# Shaping a nanobody against a CheW-like domain

Our starting design was a nanobody modelled against a CheW-like domain-containing protein from Pseudomonadota.

The target sequence: MTSLLAFRLDEWRCALPLMTVERSYRAVAITPLPGAPAKIMGIVNVHGVVHPVIDLRHCFGLPTRPLSPADHLIIGRTWRRSVALVVNSVEGVFDCAQADIAAAETILPDMEYVSGILRLKDGMVLIHDLDRFLSLDEETLLDQALET

The starting nanobody: QVQLQESGGGTVQPGGSLKLSCSAAPERTLSVVSMGWFRQAPGQEREFVAGIQMATGSAYYADSVKGRFTISRDNAMNAVYLQMNSVKAEDTAVYYCAALAARPVRGGREIDRYWGQGTQVTVSS

The two are predicted to dock like this:
């Protein structure tokens, strides 16, 4: 068994492993971060802690769009740092059997940020792996941008 | 806010057993969704150990502890227990209880993770 936090990105049903989730809340203004990798929308400051914001739409080659006040942020932990994701909504926590999760690369080529796919009776859930979003070079650019 | 109280840490021999306990005291507006344990050895990053969904009792484990550790819950007490069996030297760490709690808001839920102060587990011969 594993536990997941469900969220929406447009019509896509998505999830994160619950153990990586630190916080979620309604979106706030994002501060631009000059010099950051293109997939970084900027930063948010939450109780004195700065979180770089990953542009999921950029990562998946989707059309960009402005932040909406109805959007949500999910703060999650990677191997290196905490990061924020902008999502349309956070839908709740659910469990699934590990055996029901298919490896993403066998079903959806070019979905390098998705580690697994869960098939449900009414559709498919894309399970994201936060550790895959930033390359080592991108981590370095981000470190440099955060220091200035 | 969720207050977490941990107990049960100590010294154990390799191959031995130890049981950790944690109780949660959430504010009235919060529902505890999941509780579990993370651990941190000296010079290492904090890592997930085990968790349990409080509503269903579904348990999930890091690969490194599967088959050796068992997490259980007591909903009446808002408590979780980690039974550590067949312990190894690499299990030596500070073990932190963690709770993920939710508050309903318009358009969804706000979620926060809360941490205990930690309890030392030492596996030594």
């Amino acid at each position: 068994m594993t536990s997941l936090l469900a969220f929406r990105l447009d019509e896509w049903r998505c999830a994160l492993p619950l153990m990586t989730v630190e916080r979620s809340y309604r979106a706030v203004a994002i501060t631009p971060l000059p010099g950051a990798p293109a997939k970084i929308m900027g930063i948010v400051n939450v109780h004195g802690v700065v979180h770089p914001v990953i542009d999921l739409r950029h990562c998946f080659g989707l059309p960009t769009r402005p932040l909406s006040p109805a959007d949500h942020l999910i703060i999650g932990r990677t191997w290196r740092r905490s990061v924020a994701l902008v999502v349309n909504s956070v839908e709740g926590v659910f469990d699934c059997a590990q055996a029901d999760i298919a490896a993403a690369e066998t079903i959806l080529p070019d979905m390098e940020y998705v580690s697994g796919i869960l098939r449900l009776k009414d559709g498919m859930v894309l399970i994201h792996d936060l550790d895959r979003f930033l390359s080592l070079d991108e981590e370095t650019l981000l470190d440099q941008a955060l220091e200035t | 806010q969720v207050q977490l109280q941990e107990s049960g840490g100590g010294t154990v021999q390799p191959g031995g057993s130890l049981k950790l306990s944690c109780s949660a005291a959430p504010e009235r507006t919060l529902s505890v969704v999941s509780m579990g344990w993370f651990r941190q050895a000296p010079g290492q990053e904090r890592e997930f150990v085990a968790g349990i969904q409080m509503a269903t009792g579904s348990a999930y484990y890091a690969d490194s502890v599967k088959g050796r550790f068992t997490i259980s819950r007591d909903n009446a007490m808002n408590a979780v227990y980690l039974q550590m069996n067949s312990v190894k030297a690499e299990d030596t760490a500070v073990y932190y209880c963690a709770a993920l709690a939710a508050r309903p808001v318009r358009g969804g839920r706000e979620i926060d993770r809360y941490w205990g102060q930690g309890t030392q587990v030492t596996v030594s011969s």

Every structure and binding outcome here came from computation, and none was measured. Residues are numbered sequentially along each chain, without an antibody numbering scheme.

The binder's CDR3 loop ran along a target strand, its I111 and R113 pairing backbone to backbone with target S24 and E22, while its D112 formed a salt bridge with target R23. Binder L100 and F48 rested against L18 and M19 in a target helix. From CDR2, T56 and S58 hydrogen-bonded to target D95.

## 1. Positions 59, 111 and 112

We begin with A to I at position 59, I to V at 111 and D to E at 112. The model's output was improved binding. In CDR3, V111 kept the backbone pairing with target S24, added a hydrogen bond there and met target L5. E112 stayed against target R23 without the salt bridge, and position 59 still only grazed target M1. The L5 contact may have helped, though no change was isolated. All three were carried into the running best.

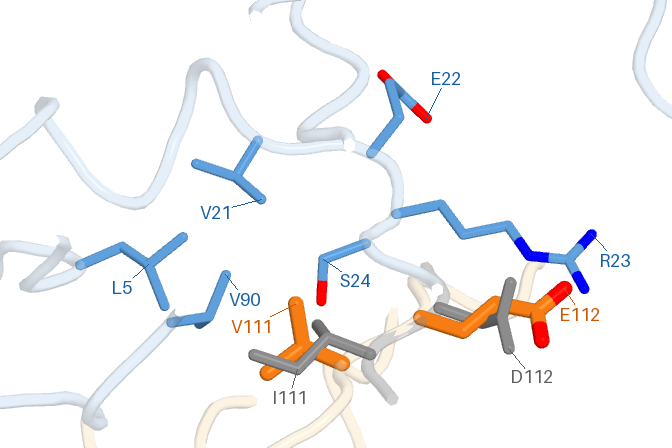
I to V at 111 and D to E at 112 near target L5, R23 and S24, with old side chains gray, new ones orange and target residues blue. The close-ups each come from a single predicted structure, whose polar contacts are dashed; the text counts only contacts that most of the models share.

## 2. Positions 34, 56 and 111

The sequence containing S to M at position 34, T to K at 56 and V to M at 111 was predicted to bind far more loosely. The model could not place it reliably, leaving no new contacts to read. Replacing T56 removed a hydroxyl suited to target D95, and methionine may have fitted poorly beside target L5, but the cause remained open. We kept the running best.

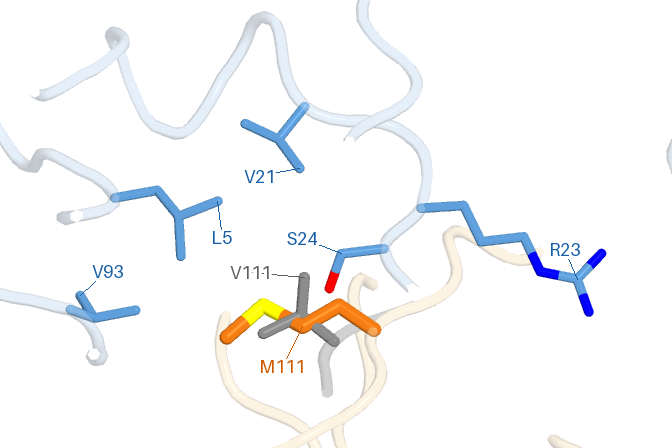
V to M at 111, with target L5, S24 and V93.

## 3. Positions 53, 100 and 111

For Q to N at position 53, L to W at 100 and V to I at 111, the computation gave tighter binding. In CDR2, Q53 had only skimmed the target, whereas N53 hydrogen-bonded to target D95. L100 had leaned on target L18; the larger W100 covered M19 too and hydrogen-bonded to the backbone at L18 and V21. Tryptophan's broad ring and NH group plausibly suited this helix end.

I111 kept valine's contacts. Binder R113 traded its hydrogen bonds to the L18 and V21 backbone for one to M19, and gained a salt bridge with target E22. The E112 bridge to target R23 was also present. The three changes went forward together.

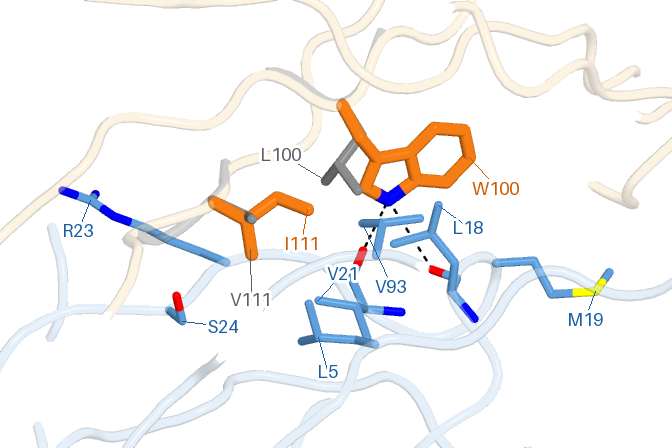
V to I at 111 and L to W at 100, with target L5, L18, M19 and V21.

## 4. Positions 110, 111 and 112

With E to T at position 110, I to N at 111 and E to T at 112, the modelled association deteriorated sharply. The old residues had engaged target Y25, L5, S24 and R23. Now the binder sat differently, with T110 bonded to the target's V50 backbone and T112 against target R80. Losing a hydrophobic anchor and a salt bridge together probably undermined the original pose. The running best stood.

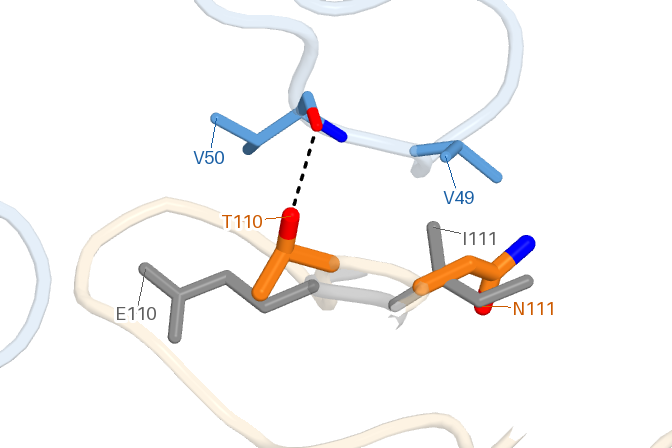
I to N at 111 and E to T at 110 near target V49 and V50, with the old binder laid onto the new pose.

## 5. Positions 111, 112 and 113

Next came I to F at position 111, E to Y at 112 and R to Y at 113. The model returned greatly impaired binding and no trustworthy placement. Three aromatic rings had replaced the aliphatic residue beside target L5 and the charged partners of target R23 and E22. Crowding or lost charge pairing could have been responsible. Nothing was kept.

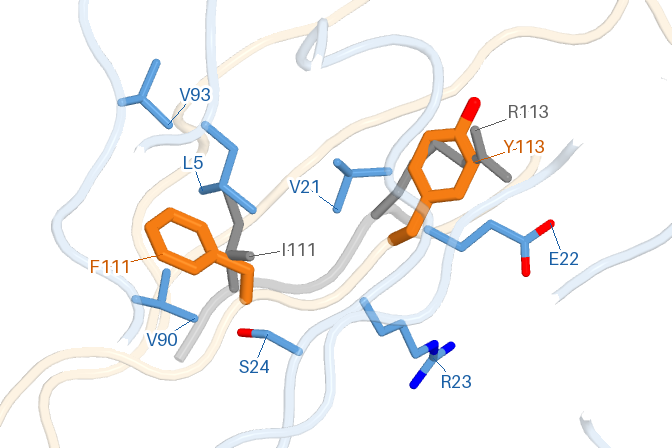
I to F at 111 and R to Y at 113, with target L5, E22 and S24.

## 6. Position 34

The candidate carrying S to N at position 34 was predicted to bind about as tightly as the running best. This CDR1 serine had hardly reached target L18. Asparagine settled against it and hydrogen-bonded to target S3. Perhaps the cost of burying an amide offset the new bond. Serine stayed.

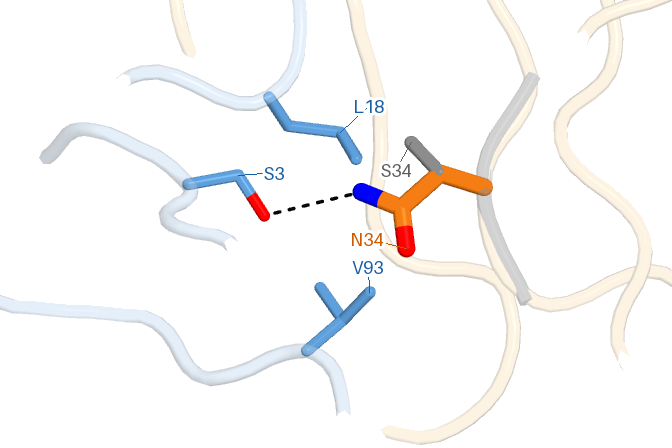
S to N at 34, with target S3, L18 and V93.

## 7. Positions 33, 53 and 110

Computed for V to I at position 33, N to S at 53 and E to K at 110 was much weaker binding. I33 made fuller contact with target V93. S53 kept a hydrogen bond to target D95 but lost asparagine's packing, and binder S58 lost its bond to that aspartate. Where E110 had lain against target Y25, K110 brought positive charge near target R23. Repulsion and a looser hold on D95 were both plausible causes, and we set the candidate aside.

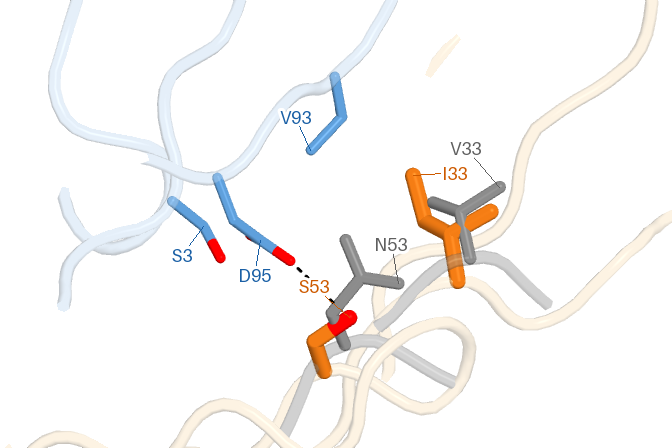
N to S at 53 and V to I at 33, with target V93 and D95.

## 8. Position 113

With R to Q at position 113, the predicted association worsened. Glutamine preserved the packing and backbone pairing with target E22, but lost the salt bridge and the hydrogen bond to the target's M19 backbone. Since this change came alone, it suggested that arginine's charge and reach mattered beyond the strand pairing. R113 remained.

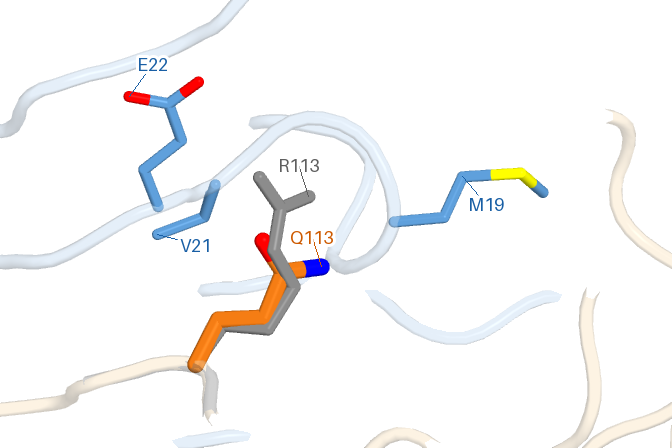
R to Q at 113, with target M19, V21 and E22.

## 9. Position 59

The model's output for I to A at position 59 was improved binding. Both residues merely brushed target M1, so the contacts did not explain the gain. This return to the starting alanine became the running best, and hinted that isoleucine had not been the helpful part of the first candidate.

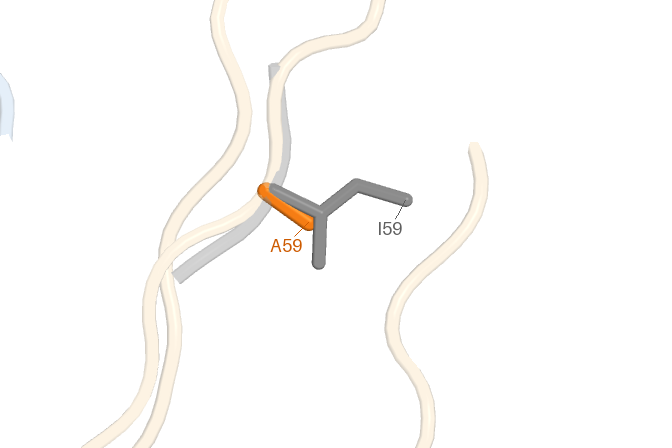
I to A at 59, with no target residue close enough to be drawn.

## 10. Positions 109, 111 and 113

The sequence with R to E at position 109, I to Y at 111 and R to N at 113 was expected to bind more loosely than the running best. Y111 extended isoleucine's contact with target L5 to V90, G92 and V93. However, E109 lost arginine's backbone pairing with target V90, and N113 gave up the E22 salt bridge and M19 hydrogen bond, as glutamine had. The wider packing apparently did not compensate, and none of these changes was kept.

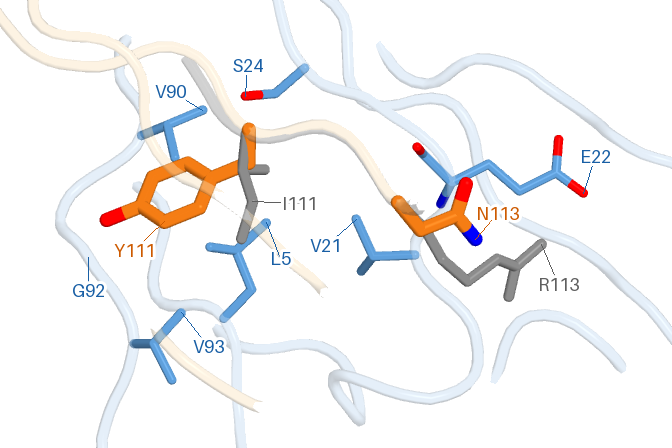
I to Y at 111 and R to N at 113, with target L5, E22, V90 and V93.

## 11. Positions 60, 110 and 111

For Y to M at position 60, E to S at 110 and I to Y at 111, the computed binding was weaker. In CDR2, M60 kept tyrosine's contacts with target T2 and S3 and added M19, but S110 largely let go of target Y25. Y111 again spread onto target V90, G92 and V93, and binder residue 109 again lost its pairing with V90. The ring may have crowded that pairing, though tyrosine was never tried alone. The running best was unchanged.

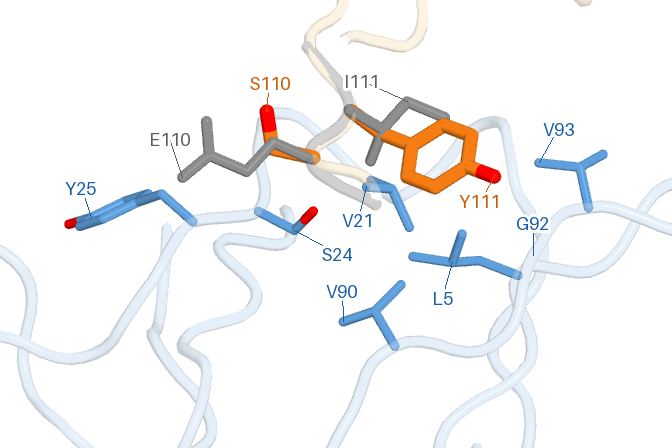
I to Y at 111 and E to S at 110, with target L5, Y25 and V90.

## 12. Positions 53, 100 and 109

With N to Y at position 53, W to Y at 100 and R to Q at 109, the modelled association seemed to hold. Y100 kept tryptophan's hydrogen bonds to the target backbone, while its packing shifted from L18 and M19 to L18 and V21. Y53 exchanged the bond to target D95 for one to the V93 backbone, and Q109 still paired with target V90. Similar chemistry seemed to do similar work, but we kept the running best.

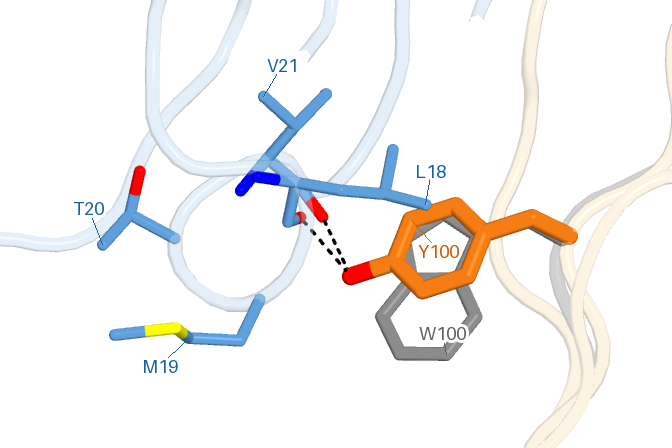
W to Y at 100, with target L18, M19 and V21.

## 13. Position 34

S to N at position 34 returned, now alongside A59, and the model gave essentially unaltered binding. Asparagine again reached target S3 and L18, while binder S58 shifted its packing from target D95 to M1. Once more, added contacts brought no evident gain, and serine stayed.

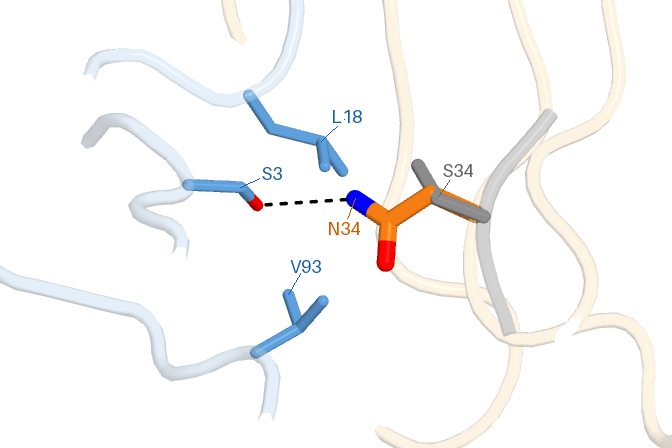
S to N at 34, beside target S3, L18 and V93.

## 14. Position 111

The candidate containing I to D at position 111 was predicted to bind far more loosely. Aspartate kept the backbone bonds to target S24 and added a side-chain bond, but abandoned target L5. Elsewhere, binder S58 lost its hydrogen bond to target D95, and R109 its pairing with target V90. Placing a charge in a hydrophobic patch likely cost much more than the new bond repaid. Isoleucine remained.

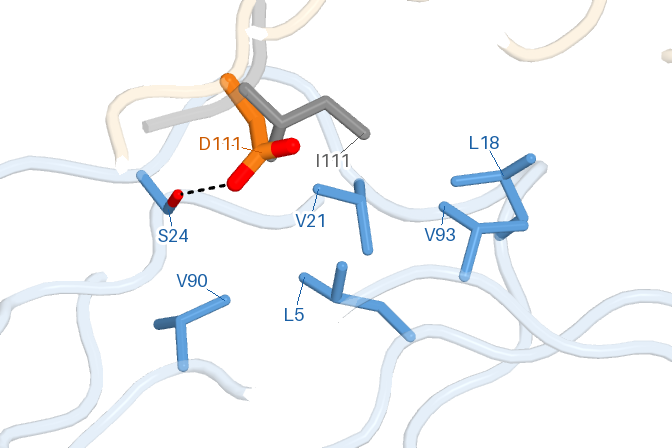
I to D at 111, with target L5, V21, S24 and V93.

## 15. Positions 58, 106 and 112

The computation for S to T at position 58, R to Y at 106 and E to W at 112 gave weaker binding. In CDR3, Y106 removed a positive charge near target R26 but made little contact. T58 lay against target M1 and D95 without serine's hydrogen bond, and W112 gave up the packing and salt bridge with target R23. Those losses probably outweighed any relief of repulsion, and the candidate was dropped.

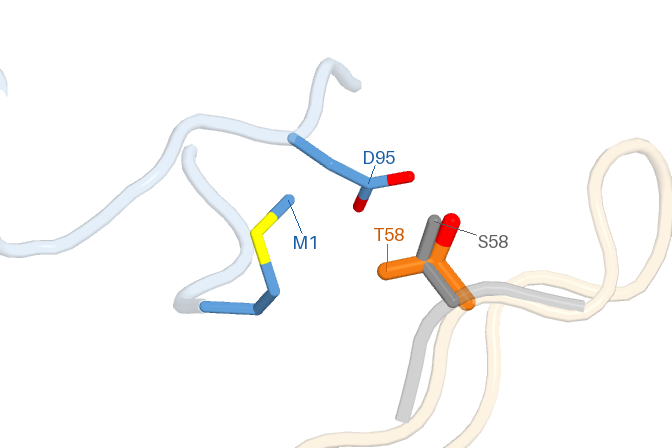
S to T at 58, with target M1 and D95.

## 16. Positions 60, 109 and 111

With Y to W at position 60, R to Q at 109 and I to L at 111, the predicted association stayed about level. W60 added contact with target L18, L111 kept target L5 while reaching V93, and Q109 preserved the backbone pairing with target V90. Binder T56 and S58, however, lost their hydrogen bonds to target D95. Gains and losses may have cancelled, and the running best stayed.

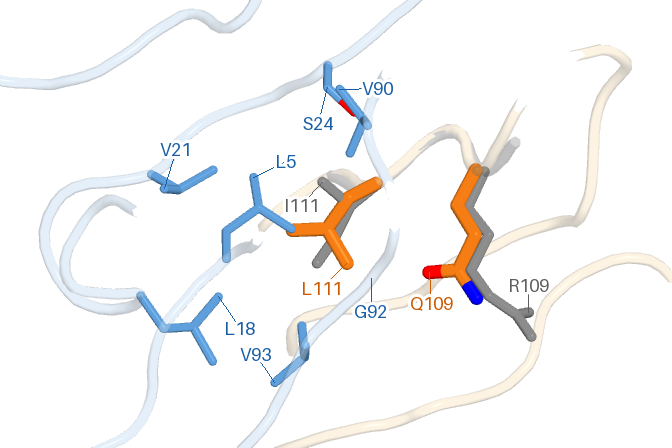
I to L at 111 and R to Q at 109, with target L5, V90 and V93.

## What this target wants

The best design overall was candidate 9, with a confidently modelled interface and far better predicted binding than the start. It differed from the start by Q to N at position 53, L to W at 100 and D to E at 112.

Its sequence: QVQLQESGGGTVQPGGSLKLSCSAAPERTLSVVSMGWFRQAPGQEREFVAGINMATGSAYYADSVKGRFTISRDNAMNAVYLQMNSVKAEDTAVYYCAAWAARPVRGGREIERYWGQGTQVTVSS

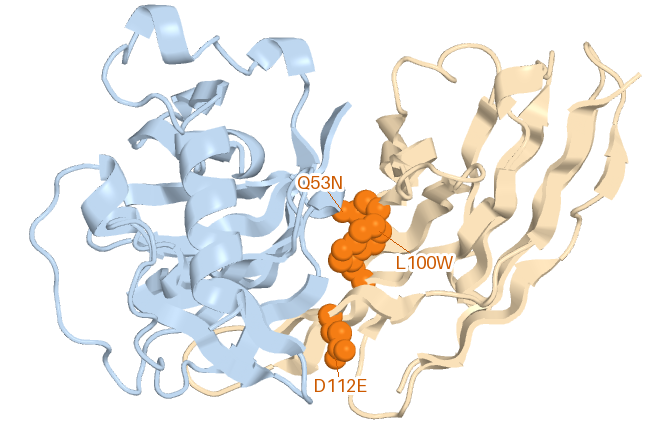
The whole final complex, with the target pale blue, the binder pale orange and side chains that differ from the start as orange spheres.

The predictions favored a CDR3 paired through its backbone with target E22, S24 and V90. The clearest side-chain preferences were a branched hydrophobic residue at binder position 111, against target L5, and arginine at 113, facing target E22. With less certainty, because the changes came in groups, they favored glutamates at 110 and 112 beside target Y25 and R23, and a hydrogen-bonding aromatic at 100 over the L18 helix. In CDR2, they favored N53, T56 and S58 around target D95, with alanine at 59.

They argued against aspartate at 111 and neutral amides at 113 and, more tentatively, against lysine at 110 and bulky rings at 111 or 112. Extra contacts alone did not ensure better predicted binding; the chemistry had to suit the surface it met.